Target, nicotinamide-nucleotide adenylyltransferase from Candidatus Altarchaeota (possibly one domain of it): MRALVIGRFQPLHIGHVKMIEYAASKAQYLIIGLGSCNKSGEAENPFTAEERETMLKESLNIETPFEIKRIPDFEDNQKWMDWIRENINFDVLMTNSESETIIFQKAGYEVKTLPYYDRYLYSSTEVRKRILEDTDWNTLLPLGTIQTLEKTNGRHRIKTLNKSELADD

Starting design, a 67-residue minibinder: QEEEEEELVLESGENKVTLKLSQIKSPDQVYNLSKFMKKGKNKDVYKRLLKNKRFRKLLEEGKKKNQ

Structure prediction before any mutation:
């Protein structure tokens, strides 16, 4: 059984790694869909697809064979789903997203629910918030994310991008 | 104290990552790191970490949390 898991990973955090490990334990092959692959350099999407792939590759140690597929944004959900159907070979979506569940079920796919892991602690929004506040941000992150933040000066990037969005209109 | 300031060099593929032990504070983080380090080139660094009492305590907590 080939499972698909989709996330933006902006940035990747420990909650994502736990979710991926769970999905991997239930699959013979895992596809990690890198959502919004064409977005970067903005407050909610600070990192490029390449940077996010590096975070994943340097944070995961799973026995299940896997690949990473970049999923671009589209004008509407139908074009997005058509692209996925044509370009990703999978049997089941594994997700904790209500919107993904609805879209994929409507398209005729089987959907399995993923658990949350410390839902109010592990989110990319909370990671970015702690970076802005210069508080315990690193406790939420796997090794690959910490490394990527250091190599790319990613904490400064997040701070700068948030100042730009708060600039006078 | 001095052990907590030591920089650890880890290998990930062709890359090297430098971590200070003091930056590793949570059970989940330690558990994730332990799974990453058990294989390959980082086994010796991992054995050194297991000598650290705080690391072992966090690792035990992380293992229980992830049963």
């Amino acid at each position: 059984m080939r499972a698909l898991v989709i996330g933006r990973f902006q940035p990747l955090h420990i909650g994502h790694v736990k979710m991926i490990e769970y999905a991997a334990s239930k699959a013979q092959y895992l596809i990690i869909g890198l959502g919004s692959c064409n977005k970067s350099g903005e407050a909610e999407n600070p990192f490029t697809a390449e940077e996010r792939e590096t975070m994943l590759k340097e944070s995961l140690n799973i026995e299940t064979p896997f690949e990473i597929k970049r999923i671009p944004d589209f004008e509407d959900n139908q074009k997005w789903m058509d692209w996925i159907r044509e370009n990703i070979n999978f049997d089941v979506l594994m997700t904790n997203s209500e919107s993904e569940t609805i879209i994929f079920q409507k398209a005729g796919y089987e959907v399995k629910t993923l658990p949350y892991y410390d839902r109010y602690l592990y989110s990319s929004t909370e990671v970015r918030k702690r970076i802005l506040e210069d508080t315990d941000w690193n406790t939420l992150l796997p090794l690959g994310t910490i490394q990527t933040l250091e190599k790319t000066n990613g904490r400064h990037r997040i701070k700068t991008l948030n100042k730009s969005e708060l600039a006078d209109d | 104290q001095e052990e907590e300031e030591e920089e650890l060099v880890l290998e990930s593929g062709e890359n090297k990552v430098t971590l200070k032990l003091s930056q590793i504070k949570s059970p989940d983080q330690v558990y994730n790191l332990s799974k990453f380090m058990k294989k390959g080139k980082n086994k010796d660094v991992y054995k050194r970490l297991l000598k650290n009492k705080r690391f072992r305590k966090l690792l035990e907590e992380g293992k229980k949390k992830n049963q």

The site on the target is mostly helical, taking in the stretches from I14 to E21 and N138 to Q147, along with E58 and nearby loops. All structures here, and all verdicts on whether binding rises, falls or holds, come from computation rather than measurement. Each mutant is made from, and compared with, the best design so far: the incumbent.

## Mutant 1: S12V

Problem: S12 sits in the binder's first strand, with no contacts to report because the starting design cannot be placed reliably on the target. If we make S12V, do we lose predicted affinity?

Solution: No, we gain a great deal, and this mutant becomes the incumbent. A defined pose emerges, with V12 against the target's E58, L143 and Q147. Valine suits strands, and probably offers L143 a nonpolar partner that serine cannot.

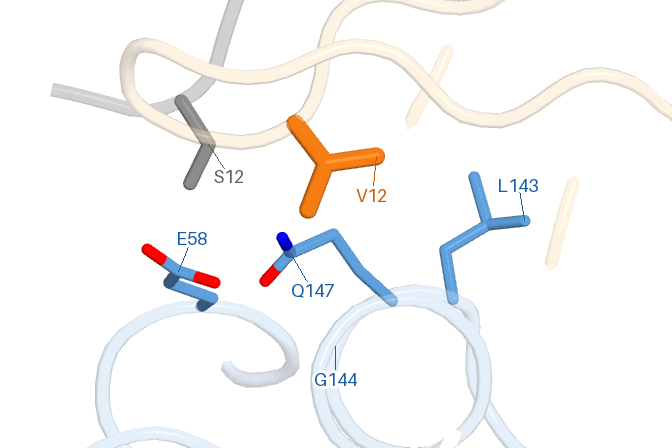
S12V near the target's E58, L143 and Q147, with the old side chain gray, the new one orange and target residues blue. Only one of the repeated predictions is pictured each time, with dashes for its possible hydrogen bonds; a bond that most other predictions lack is treated as absent in the text.

## Mutant 2: N15S

Problem: N15, in the binder's second strand, rests against the target's Q147. What's N15S likely to do to binding?

Solution: Likely nothing, so the incumbent stays. Serine still touches Q147 and adds a hydrogen bond to it, while the binder's F36 picks up the target's N61. Either small polar residue seems adequate here.

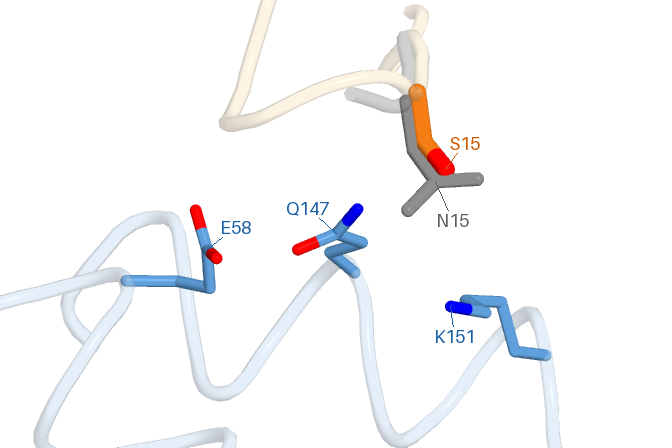
N15S with the target's E58, Q147 and K151.

## Mutant 3: K35Y

Problem: K35, in the binder's first helix, forms a salt bridge with the target's E21 and a hydrogen bond from its backbone to N61. Is predicted binding increased, decreased or unchanged by K35Y?

Solution: Sharply decreased, and the model no longer settles on a pose. Tyrosine could in principle keep the backbone bond, so the likelier cause is the lost charge opposite E21, or the ring's bulk.

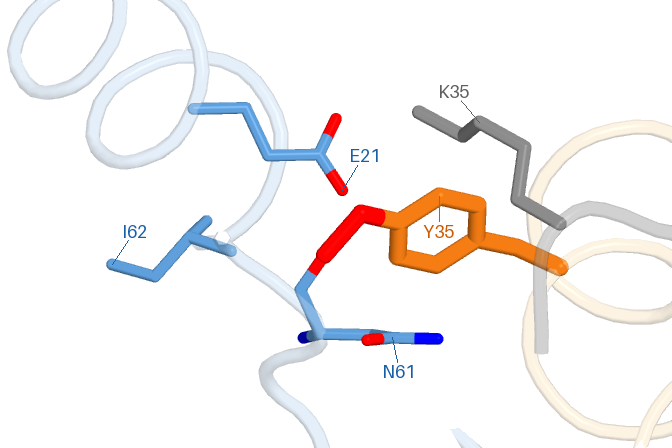
K35Y with the target's E21, N61 and I62.

## Mutant 4: L10F

Problem: L10, in the binder's first strand, lies against the target's L143. How would you rate L10F as a modification?

Solution: Beneficial, most likely, and it is carried forward. F10 has the same partner, so the contacts alone don't explain the gain. The broader ring may cover L143 more fully.

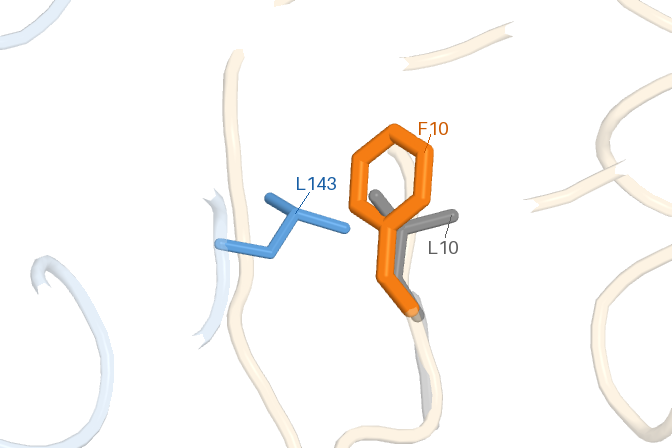
L10F beside the target's L143.

## Mutant 5: N32Y

Problem: N32, in the binder's first helix, touches the target's I14. Following N32Y, how does the binder compare with the incumbent?

Solution: It is predicted to bind better, and takes over. Y32 lies across the target's I14, V17, K18 and E21 and hydrogen-bonds to E21, and the binder's D28 now meets I14 too. Tyrosine plausibly suits this mixed surface, with a ring for the nonpolar parts and a hydroxyl for the carboxylate.

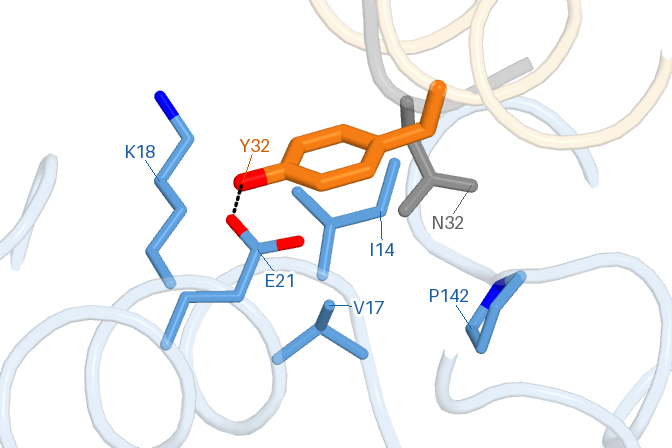
N32Y with the target's I14, V17, K18 and E21.

## Mutant 6: F10K

Problem: The binder's F10 sits against the target's L143. With F10K, does the modelled binder become less sticky?

Solution: Yes, far less, and no dependable pose remains. Leucine and phenylalanine both support a pose here, which suggests that L143 needs a hydrophobic neighbour and tolerates a charged one poorly.

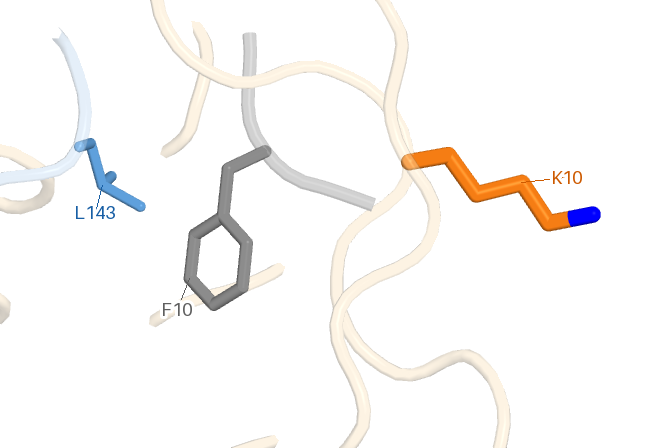
F10K, laid onto the earlier design's pose, beside the target's L143.

## Mutant 7: L33K

Problem: The binder's L33 reaches the target's L143 from the first helix. If we make L33K, do we lose affinity?

Solution: Yes, predicted affinity falls steeply, and the binder's placement becomes uncertain. Lysine probably brings a charge into the hydrophobic cluster around L143, where shedding its water would be costly.

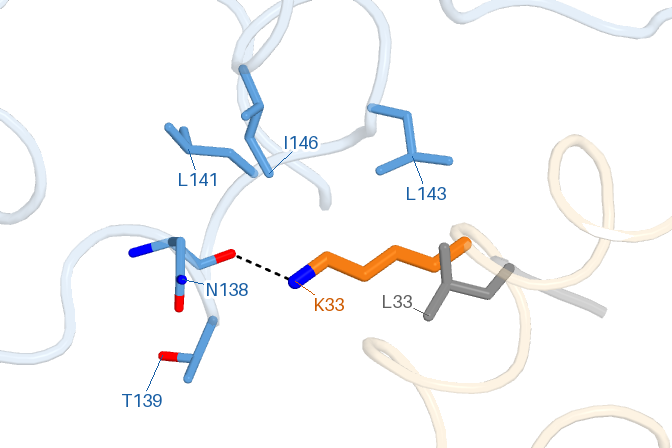
L33K with the target's T139, L141, L143 and I146.

## Mutant 8: K25L

Problem: K25, in a binder loop, leans on the target's D136 and T139 and forms a salt bridge with D136. What's K25L likely to do to binding?

Solution: Likely diminish it greatly, with no clear pose left. Leucine keeps a hydrocarbon chain but offers an aspartate nothing, so the missing salt bridge is the natural suspect.

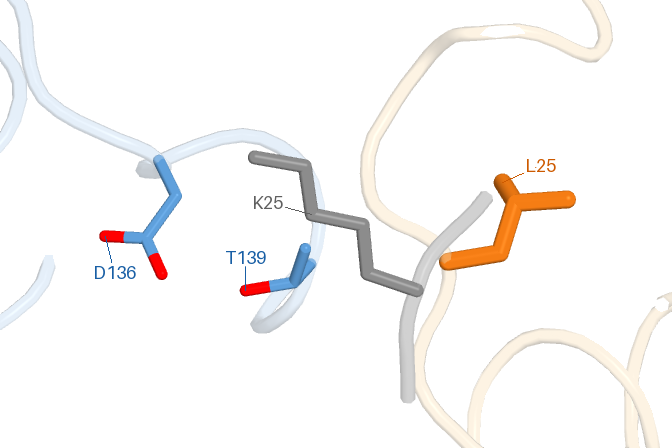
K25L with the target's D136 and T139.

## Mutant 9: G13H

Problem: G13, in the turn between the binder's strands, hydrogen-bonds through its backbone to the target's E58. Classify the predicted effect of G13H on binding: increased, decreased or unchanged?

Solution: Decreased. H13 touches E58 and bonds to that residue's backbone, but the binder's V12 loses Q147. Glycine allows backbone angles that other residues resist, so histidine may reshape the turn and displace its neighbour.

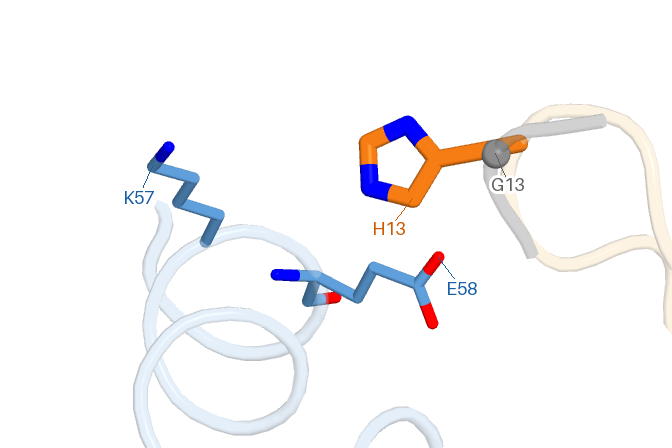
G13H with the target's K57 and E58.

## Mutant 10: V12R

Problem: In the incumbent, V12 nestles against the target's L143 and Q147. How does V12R rate as a change to binding?

Solution: Very harmful, most likely. R12 turns to the target's E58, making a salt bridge and a hydrogen bond to its backbone, but it leaves L143 and Q147, and the binder's G13 loses its bond to E58. With serine also faring poorly, compact nonpolar packing seems to matter more here than a new ion pair.

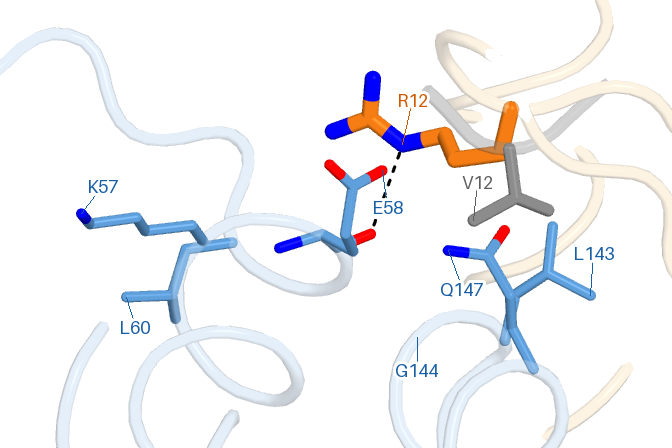
V12R with the target's E58, L143 and Q147.

## Mutant 11: Y32D

Problem: The binder's Y32 covers the target's I14, V17, K18 and E21, and hydrogen-bonds to E21. After Y32D, how does binding compare with the incumbent's?

Solution: It is predicted to be far worse. The ring's packing disappears, D32 sets a negative charge near E21, and the binder's D28 slips off I14. Lost coverage and repulsion probably both contribute.

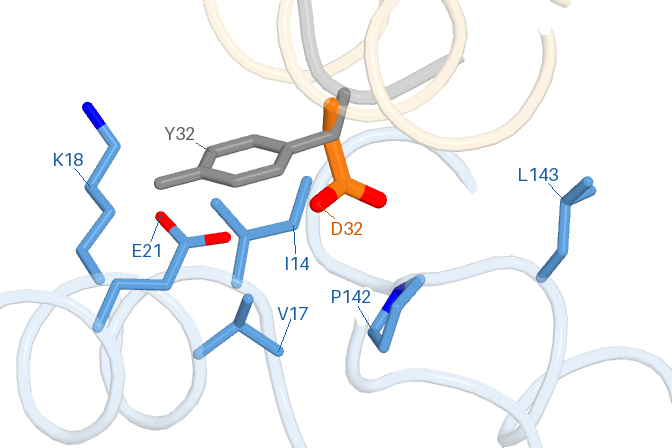
Y32D with the target's I14, V17, K18 and E21.

## Mutant 12: Q29T

Problem: Q29, in the binder's first helix, rests on the target's T139. Is the Q29T variant expected to be less sticky?

Solution: Yes, much less. T29 hydrogen-bonds to the backbone of T139 but no longer packs against that residue. The contact change is modest for so large a drop; threonine's shorter reach and poorer fit in helices may be responsible.

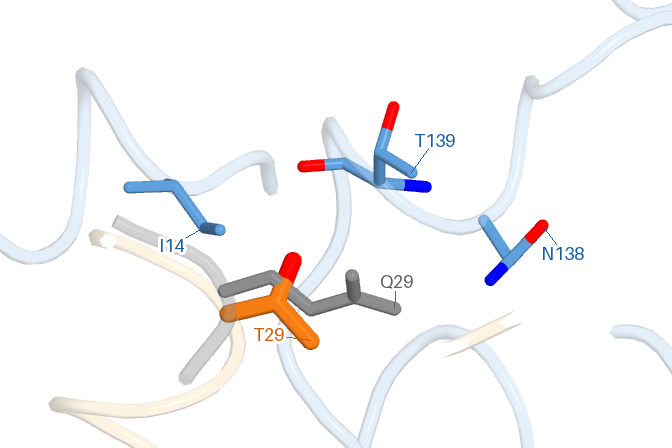
Q29T with the target's I14, N138 and T139.

## Mutant 13: Y32R

Problem: The binder's Y32 spans the target's I14, V17 and K18 and bonds to E21. If we make Y32R, does predicted affinity drop?

Solution: Yes, drastically, and the pose becomes unreliable. Arginine could pair with E21, but K18 is close by, and a flexible charged chain is probably a poor substitute for a ring over I14 and V17.

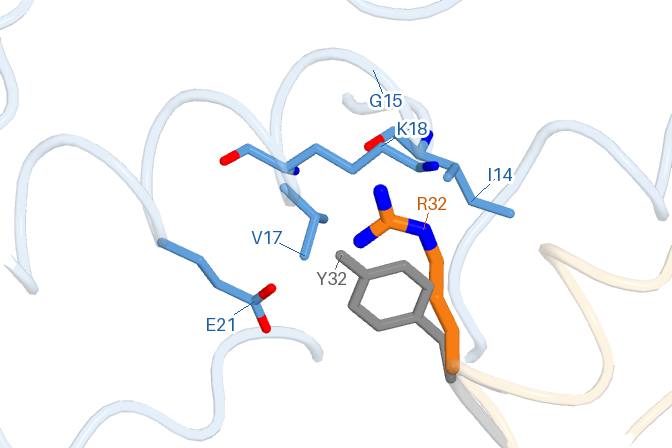
Y32R, laid onto the earlier design's pose, with the target's I14, V17, K18 and E21.

## Mutant 14: N66H

Problem: N66, in the binder's third helix, hydrogen-bonds to the target's K18. What's N66H likely to do to binding?

Solution: Likely diminish it. H66 still touches K18, but the hydrogen bond is gone. Asparagine's amide oxygen may be better placed than the ring to accept a bond from lysine.

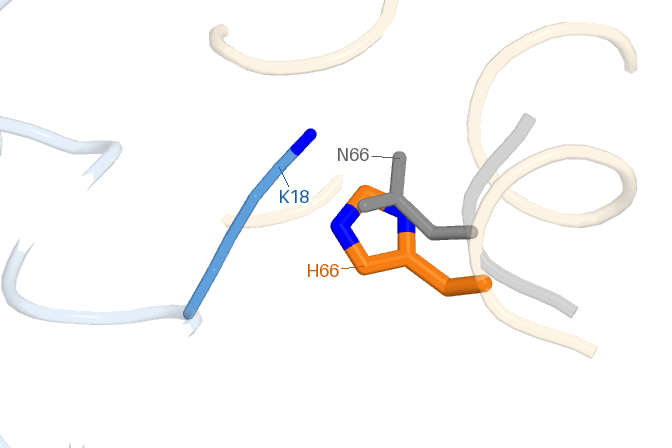
N66H beside the target's K18.

## Mutant 15: K25R

Problem: The binder's K25 contacts the target's T139 and pairs with D136. Does K25R leave computed binding increased, decreased or unchanged?

Solution: Essentially unchanged, and the incumbent keeps its place. R25 retains the salt bridge with D136, though not the packing on D136 and T139. Set beside the leucine result, this points to positive charge as the feature that counts.

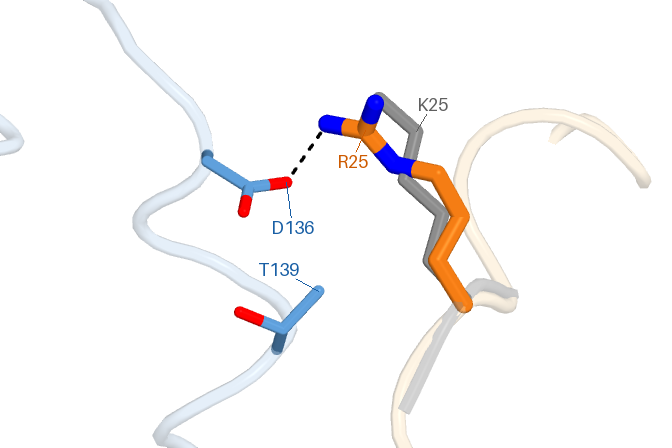
K25R with the target's D136 and T139.

## Mutant 16: Y32W

Problem: The binder's Y32 lays its ring along the target's I14, V17 and K18, and hydrogen-bonds to E21. How would you rate Y32W?

Solution: Severely harmful, most likely. W32 keeps the target's V17 but shifts toward S59, P142 and L143, giving up I14, K18 and E21. Elsewhere, the binder's Q29 gains I14 and the N138 backbone, F36 meets S59, D28 leaves I14, and K65 moves away from the like-charged K18. Being aromatic is apparently not enough: the larger ring, with no hydroxyl, seems to force a different fit.

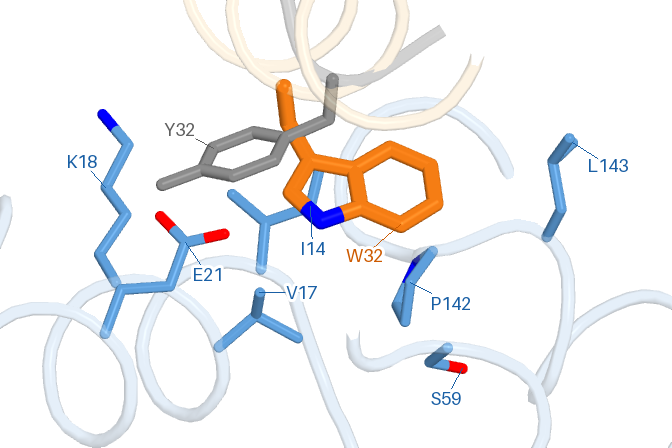
Y32W with the target's I14, V17, K18, E21, S59, P142 and L143.

## Mutant 17: N66G

Problem: The binder's N66 makes a hydrogen bond with the target's K18. Following N66G, how does the binder compare with the incumbent?

Solution: It is expected to bind worse. G66 has no lasting contact with the target. The binder's Q29 gains bonds to the backbone at N138 and L141, and Y32 to that at S59, but G13 loses its bond to E58, D28 leaves I14 and Y32 leaves K18. Histidine also forfeits the bond to K18, so that link may help hold the binder in position.

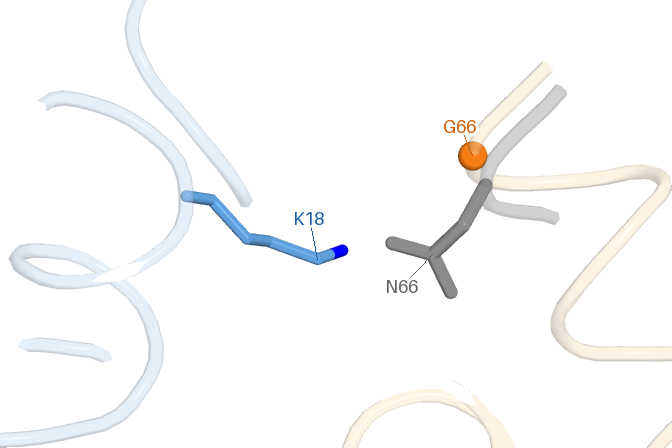
N66G beside the target's K18.

## Mutant 18: L19F

Problem: L19, in the binder's second strand, only grazes the target's L143. With L19F, does the binder become less sticky in the model?

Solution: Yes, by a wide margin. F19 reaches the target's N138, L143 and I146, but the binder's F10 loses its hold on L143. The new ring probably crowds a cluster that is already well filled.

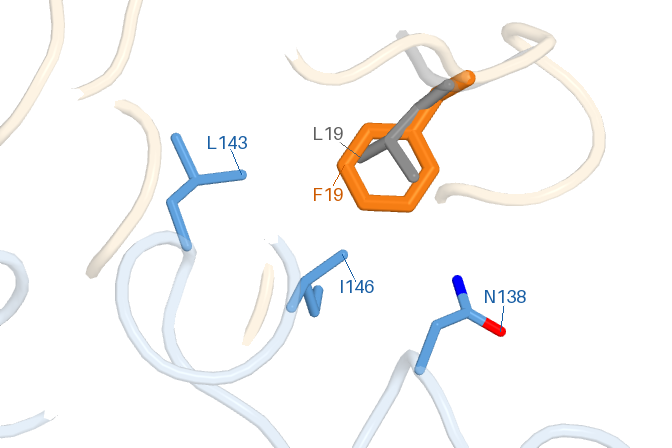
L19F with the target's N138, L143 and I146.

## What this target wants

The best design overall is mutant 5, which carries S12V, L10F and N32Y. It has a confidently modelled interface and is predicted to bind far better than the start.

Its sequence: QEEEEEELVFEVGENKVTLKLSQIKSPDQVYYLSKFMKKGKNKDVYKRLLKNKRFRKLLEEGKKKNQ

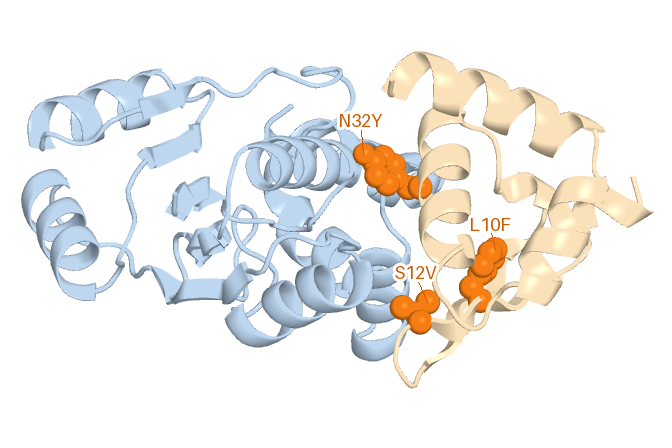
The whole final complex, with the target pale blue, the binder pale orange and side chains that differ from the start as orange spheres.

The predictions favor a hydrophobic cluster around the target's L143, built from the binder's F10, V12, L33 and F36, with the binder's V17 alongside on I146 and Q147. Phenylalanine does better than leucine at 10, and valine is the best residue tried at 12. Avoid positive charges at 10, 12 and 33, and extra bulk at 19.

Against the target's I14, V17, K18 and E21, they favor tyrosine at binder position 32, for its ring and probably its hydroxyl. Asparagine falls short, and aspartate, arginine and tryptophan all fare far worse than tyrosine.

Around these patches, the model prefers lysine or arginine at binder position 25 for the target's D136, lysine at 35 for E21, asparagine at 66 for K18, glutamine at 29 for T139, and glycine at 13 beside E58. Position 15 accepts asparagine or serine. Be wary of new contacts that displace existing ones: R12, H13, F19 and W32 each find fresh interactions with the target, and each lowers predicted binding.